# Minibinder design against thiosulfate sulfurtransferase GlpE

Target GlpE sequence: MPKTFHELCDEVKVNVSECSVADVMDMIKNKEDFIMIDIREESEFKKGNIVNSVHLGKGILERDIHLLADSHDKKLVLYCGGGYRSILSADNLRKMGYTNVHSMIGGWKGWNASGGEINGEF

Starting binder sequence: QLSAAELRRILRILYQILNRLLREHVRQGGDEGNEPLAQAIIMVNRMAQRITKEAVAAQDREEAAQQ

All structures and outcomes here come from prediction rather than measurement.

1. The first round changes binder N to Q at position 19, V to H at position 26 and K to R at position 53. N19 touches target F45 and hydrogen-bonds to the target backbone at S53 and H55, V26 meets target I60, and K53 pairs with target D33. The variant's affinity is estimated to be higher than the starting design's, making it the current lead. Q19 keeps the backbone bond to target H55, H26 adds a hydrogen bond to target R63 as binder G29 loses its own, and R53 also reaches target K31. Any of these may contribute.

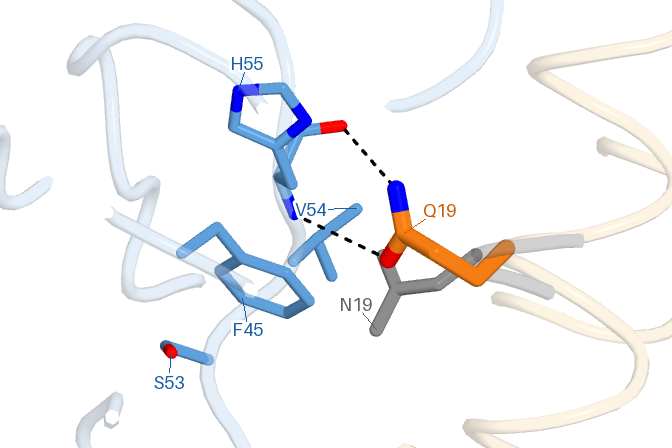
N to Q at position 19, with the old side chain gray, the new one orange and target F45, S53, V54 and H55 blue. Dashes in these pictures mark polar contacts in a single prediction; the description keeps to bonds found in a majority of the models.

2. This round makes I to E at position 13, which has no stable target contact, and Q to H at position 49, which rests against target I35. The predicted binding call is a large loss. H49 still meets target I35, E13 stays off the interface, and binder A57 leaves target K31. These contacts do not explain so large a drop.

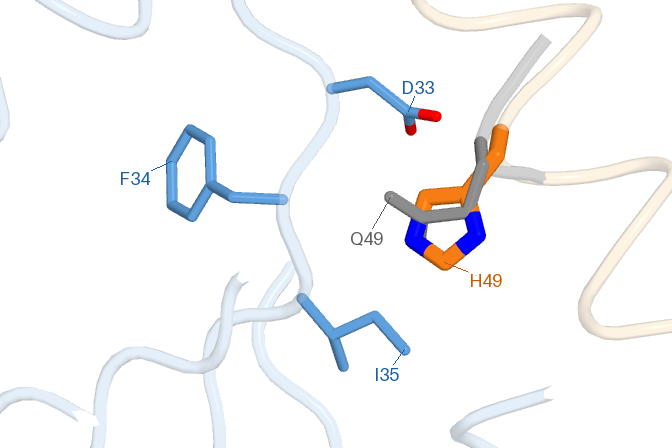
Q to H at position 49, with target D33, F34 and I35.

3. Here Y to K at position 15, R to L at positions 23 and 46, and R to V at position 53 are examined. Y15 lies across target N52, S53 and V54, while the arginines pair with target E42, D70 and D33, respectively. Predicted binding is greatly diminished. Those salt bridges vanish, K15 contacts only target S53, and binder Q19 loses its backbone hydrogen bond. Losing aromatic coverage and charge pairing together probably outweighs a new bridge from binder R8 to target E117.

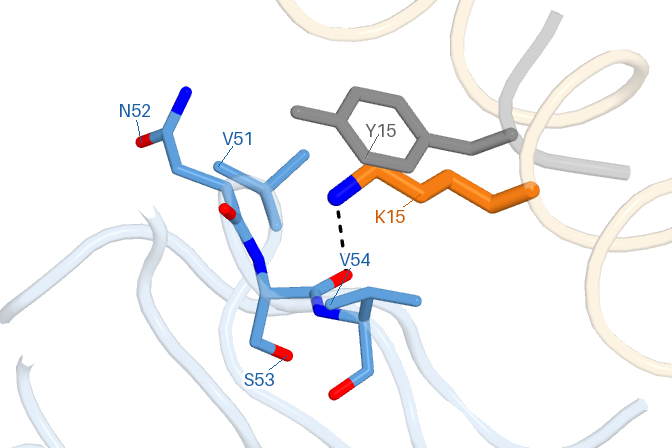
Y to K at position 15, with target V51, N52, S53 and V54.

4. The mutations are L to F at position 11, Y to R at position 15, R to K at position 23 and R to A at position 53. L11 grazes target N52, Y15 covers target N52 to V54, and R23 and R53 pair with target E42 and D33. Against the current lead, the computed outcome is strongly negative for binding. No reliable pose emerges, so the cause is uncertain, though the ring at 15 and the charge at 53 are again removed.

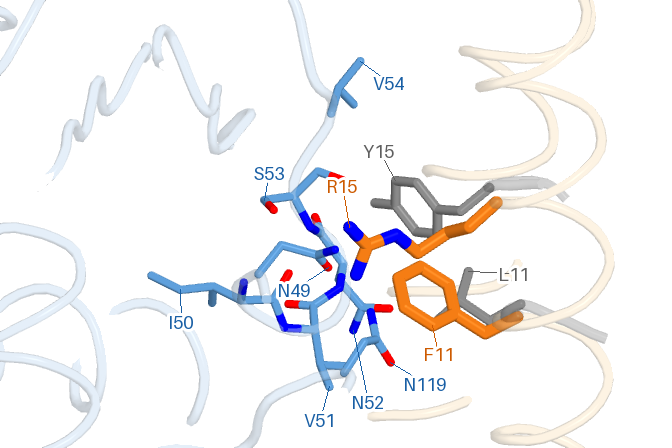
Y to R at position 15 and L to F at position 11, overlaid on the earlier pose near target N52, S53 and V54.

5. Next come H to D at position 26, G to W at position 29 and R to E at position 53. H26 contacts target I60 and R63, G29 in the loop skims target R63, and R53 bridges to target D33. The modelled grip loosens sharply. D26 and W29 both engage target R63, but E53 sits near the like charge of target D33, and binder H25 loses its hydrogen bond to target D64. Repulsion is a plausible contributor.

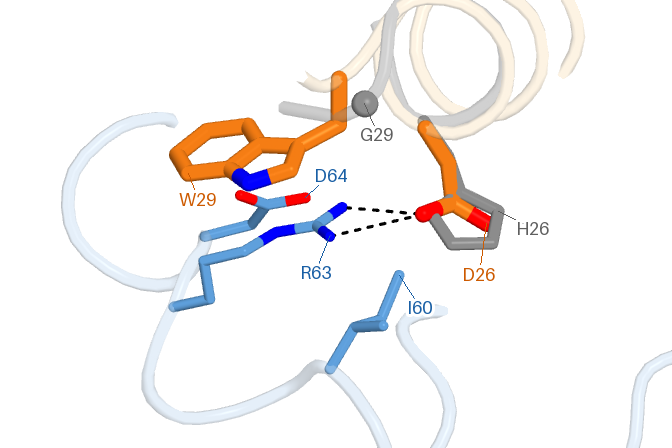
H to D at position 26 and G to W at position 29, with target I60, R63 and D64.

6. This entry covers Q to S at position 19, which contacts target F45 and H55, and D to W at position 60, which pairs with target K31. The predicted verdict is an impaired binder. S19 preserves the old contacts, whereas W60 leans on target K31 without a salt bridge, and binder R53 loses its bridge to target D33. Weaker charge pairing along the second helix may be responsible.

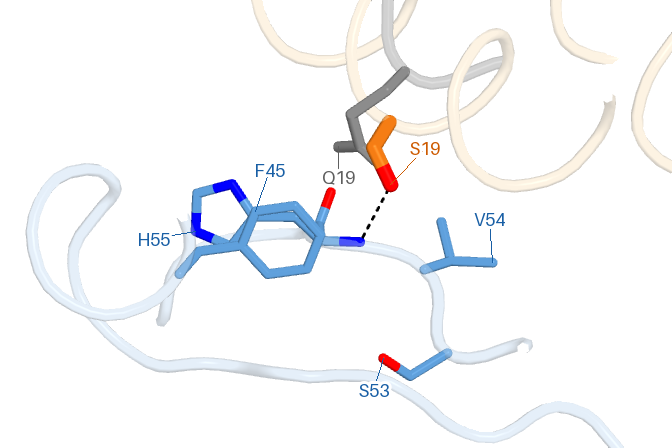
Q to S at position 19, with target F45, S53, V54 and H55.

7. The round combines G to S at position 30, I to E at position 42, V to E at position 56 and A to T at position 57. G30 brushes target R63, I42 meets target L67, V56 touches target K29 and K31, and A57 also meets target K31. Affinity is estimated to be far lower than the current lead's. E42 stays against target L67, E56 retains only target K31, and T57 disengages. Placing a charge against leucine is likely costly, although that mutation is not isolated.

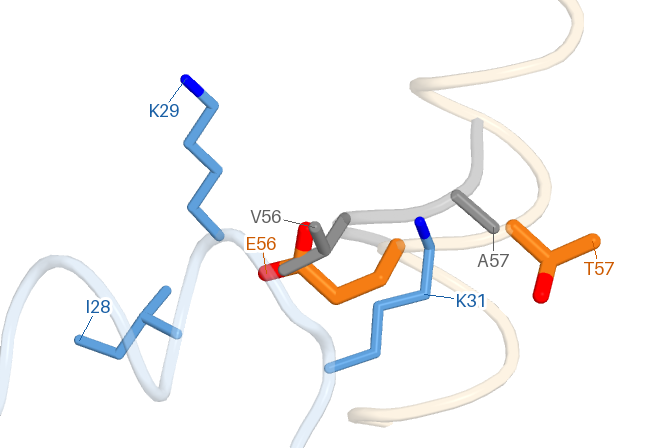
V to E at position 56 and A to T at position 57, with target I28, K29 and K31.

8. The mutations are Y to F at position 15 and Q to H at position 49. Y15 covers target N52 to V54 and hydrogen-bonds to the target N52 backbone, while Q49 touches target I35. The predicted binding call is a gain, and this becomes the current lead. F15 covers the same stretch without the hydrogen bond, H49 keeps target I35, and binder Q19 reaches target V54. The ring seems to matter more than its hydroxyl. Since H49 is tolerated here, E13 becomes the likelier cause of the loss in round 2.

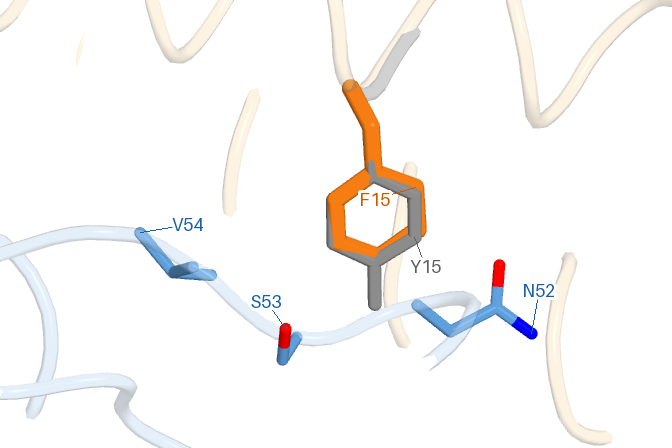
Y to F at position 15, with target N52, S53 and V54.

9. Here A to M at position 38 and N to I at position 45 are examined. A38 lightly touches target L67, while N45 sits against target L68 and hydrogen-bonds to its backbone. Predicted binding is greatly diminished, and the binder cannot be placed with confidence. An isoleucine side chain cannot supply that hydrogen bond, though crowding by methionine could also contribute.

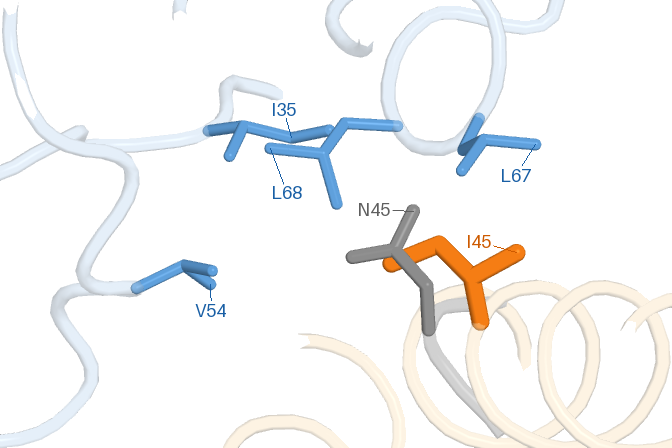
N to I at position 45, with target I35, V54, L67 and L68.

10. This round makes F to N at position 15 and T to N at position 52. F15 spans target N52 to V54, and binder T52 grazes target N52. Against the current lead, the computed outcome is strongly negative for binding. N15 only skims target N52, as does the new residue at 52, and binder R53 loses close packing with target K31 and D33. A small amide probably cannot replace the ring's broad surface.

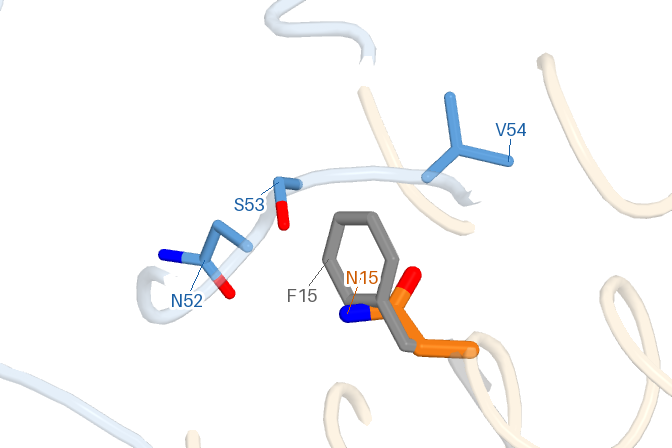
F to N at position 15, with target N52, S53 and V54.

11. The mutations are H to K at position 25, I to F at position 41, N to I at position 45 and T to S at position 52. H25 hydrogen-bonds to target D64 and shares target L67 with binder I41, N45 bonds to the target L68 backbone, and T52 brushes target N52. The modelled grip loosens sharply, leaving no trustworthy pose. I45 is shared with round 9, which raises suspicion without isolating it.

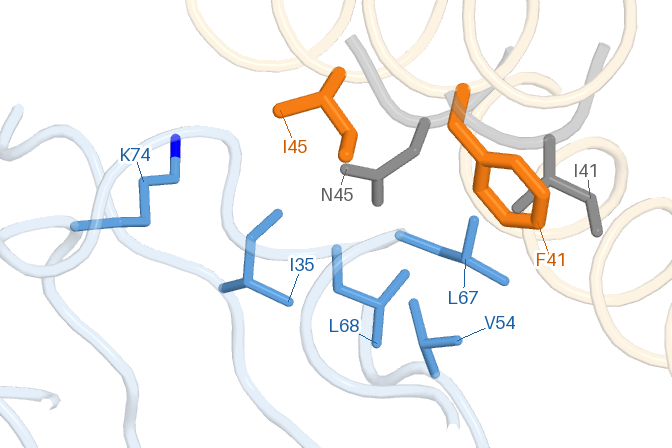
N to I at position 45 and I to F at position 41, with target I35, V54, L67, L68 and K74.

12. This entry covers H to R at position 49, beside target I35, and D to L at position 60, which bridges to target K31. The predicted verdict is an impaired binder. R49 retains target I35, but L60 merely grazes target K29. As in round 6, removing the acid opposite a lysine is a reasonable explanation.

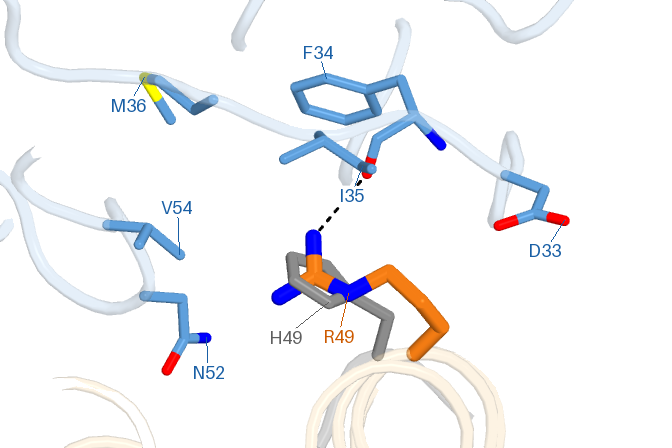
H to R at position 49, with target D33, F34, I35, M36, N52 and V54.

13. The round restores two starting residues through Q to N at position 19 and H to Q at position 49. Q19 contacts target F45, V54 and H55, and H49 meets target I35. Affinity is estimated to be close to that of the current lead, which stays in place. N19 keeps target F45 and the bond to the target H55 backbone, and Q49 keeps target I35. Unless the reversions cancel, this points to F15 for the gain in round 8, and to H26, R53 or both in round 1.

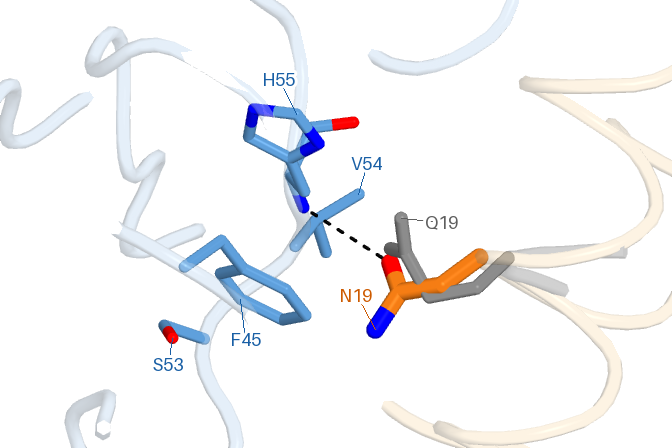
Q to N at position 19, with target F45, S53, V54 and H55.

14. Next are T to N at position 52, which skims target N52, and V to S at position 56, which rests on target K31. The predicted binding call is a large loss. Both positions keep those contacts, but binder F15 loses target S53, Q19 loses target V54, and R46 loses its bridge to target D70. Serine may suit the lysine's hydrocarbon stem poorly, or asparagine, also present at 52 in round 10, may shift the helices.

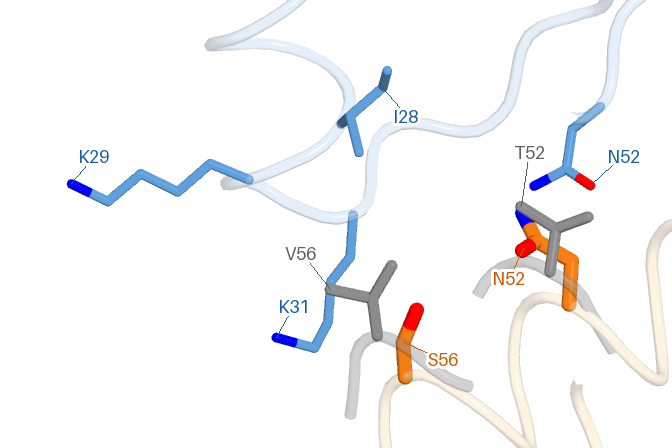
V to S at position 56 and T to N at position 52, with target I28, K29, K31 and N52.

15. Here L to F at position 11, R to E at position 12 and A to L at position 57 are examined. L11 and A57 lightly touch target N52 and K31, respectively, and R12 has no lasting partner. Predicted binding is greatly diminished, with no dependable pose. The old contacts offer little explanation, though added bulk or charge reversal could interfere.

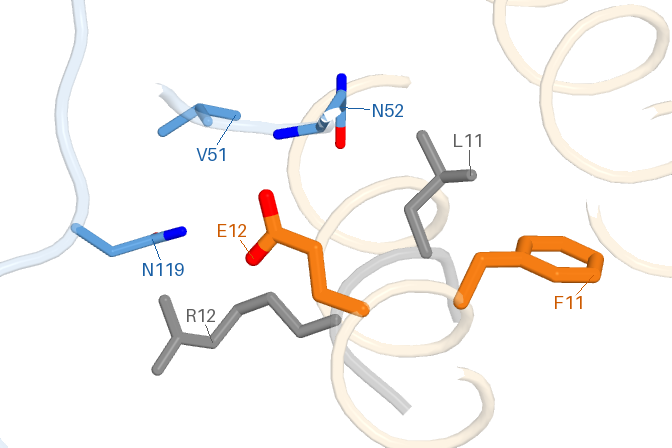
R to E at position 12 and L to F at position 11, overlaid on the earlier pose with target V51, N52 and N119.

16. The round combines E to D at position 32, E to V at position 35, A to V at position 38 and T to A at position 52. Neither glutamate contacts the target consistently, while A38 and T52 graze target L67 and N52. The computed outcome is positive for binding, and the variant becomes the current lead. D32 hydrogen-bonds from the loop to target H66, and V38 settles against target L67 as binder I42 leaves it. V35 stays off the interface and A52 remains marginal. The new polar bond and nonpolar contact plausibly help, but neither is tested alone.

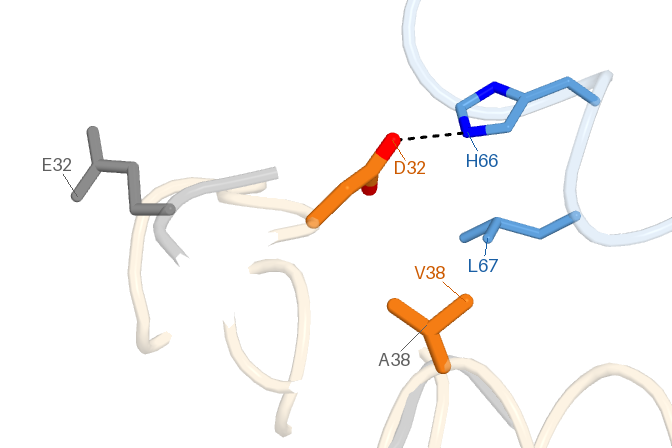
E to D at position 32 and A to V at position 38, with target H66 and L67 and the old binder overlaid on the new pose.

17. The mutations are F to Y at position 15, Q to N at position 19, H to D at position 26 and Q to E at position 59. F15 covers target N52 to V54, Q19 meets target F45, V54 and H55, H26 contacts target I60 and R63, and Q59 has no regular partner. The modelled grip loosens sharply. D26 bridges to target R63, N19 keeps backbone bonding and E59 stays free, but Y15 loses target S53, V38 loses target L67 and R46 loses target D70. As in round 5, the D26 bridge apparently fails to offset losses elsewhere.

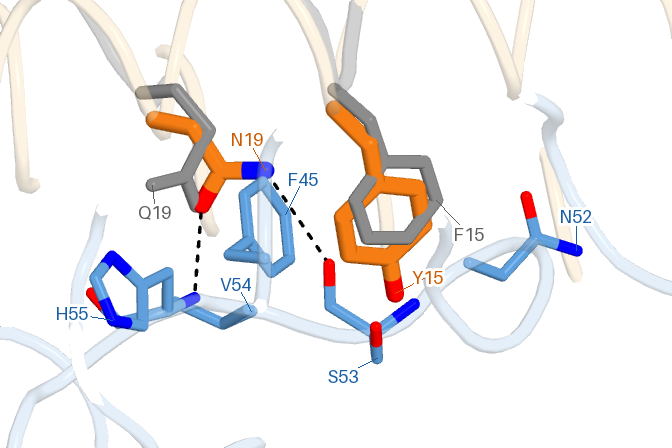
Q to N at position 19 and F to Y at position 15, with target F45, N52, S53, V54 and H55.

18. This entry covers R to Y at position 23, now only brushing target E42, and N to W at position 45, which bonds to the target L68 backbone. The predicted verdict is a severely impaired binder, with no credible pose. Tryptophan is probably too bulky to reproduce the asparagine's backbone bond, although Y23 may share the blame.

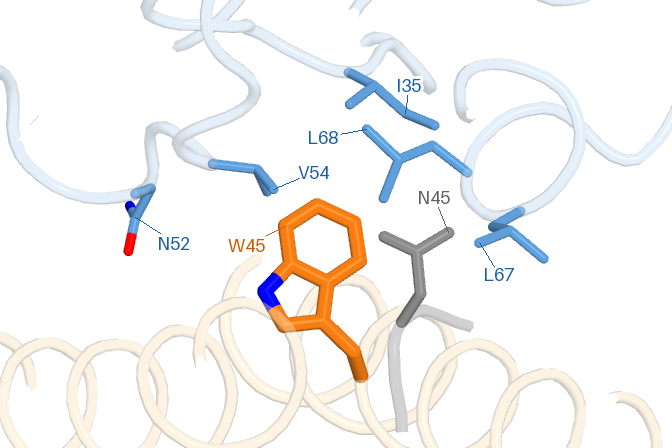
N to W at position 45, with target I35, N52, V54, L67 and L68.

The best design is the round 16 variant, which carries the mutations of rounds 1, 8 and 16. Its modelled interface is confident, and it is predicted to bind far better than the start.

Final binder sequence: QLSAAELRRILRILFQILQRLLREHHRQGGDDGNVPLVQAIIMVNRMAHRIAREAVAAQDREEAAQQ

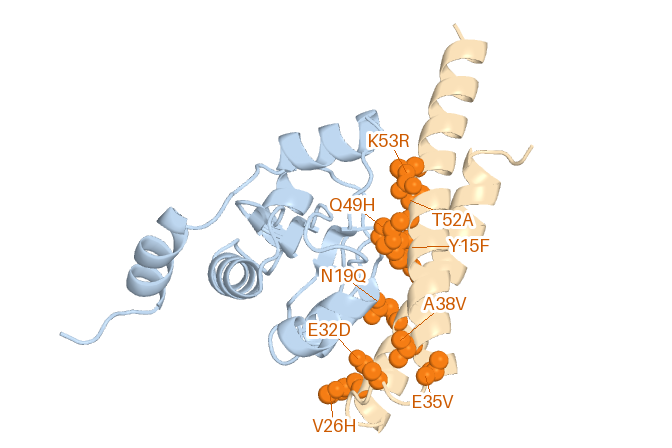
The final complex, with the target pale blue, the binder pale orange and side chains that differ from the start as orange spheres.

On the binder's first helix, the predictions favor an aromatic ring at 15, preferably phenylalanine, across target N52 to V54, with L18 also against target V54. Position 19 suits an amide, Q or N, that bonds to the target H55 backbone, and histidine at 26 suits target I60 and R63. In the loop, D32 offers a hydrogen bond to target H66.

On the second helix, they favor modest nonpolar residues at 38 and 41 against target L67, and asparagine at 45 for the target L68 backbone. Position 49 accepts H or Q beside target I35, and valine at 56 lies along target K29 and K31. Complementary charges complete the surface: R46 for target D70, R53 for target D33 and D60 for target K31.

The predictions disfavor losing the ring at 15, hydrophobic replacements at 45, and removing or reversing the charge at 53 or removing it at 60. Acids at 13, 26 or 42, phenylalanine at 11 and asparagine at 52 also appear only in variants predicted to bind much worse. Every round changes several residues together, so each of these preferences remains an inference.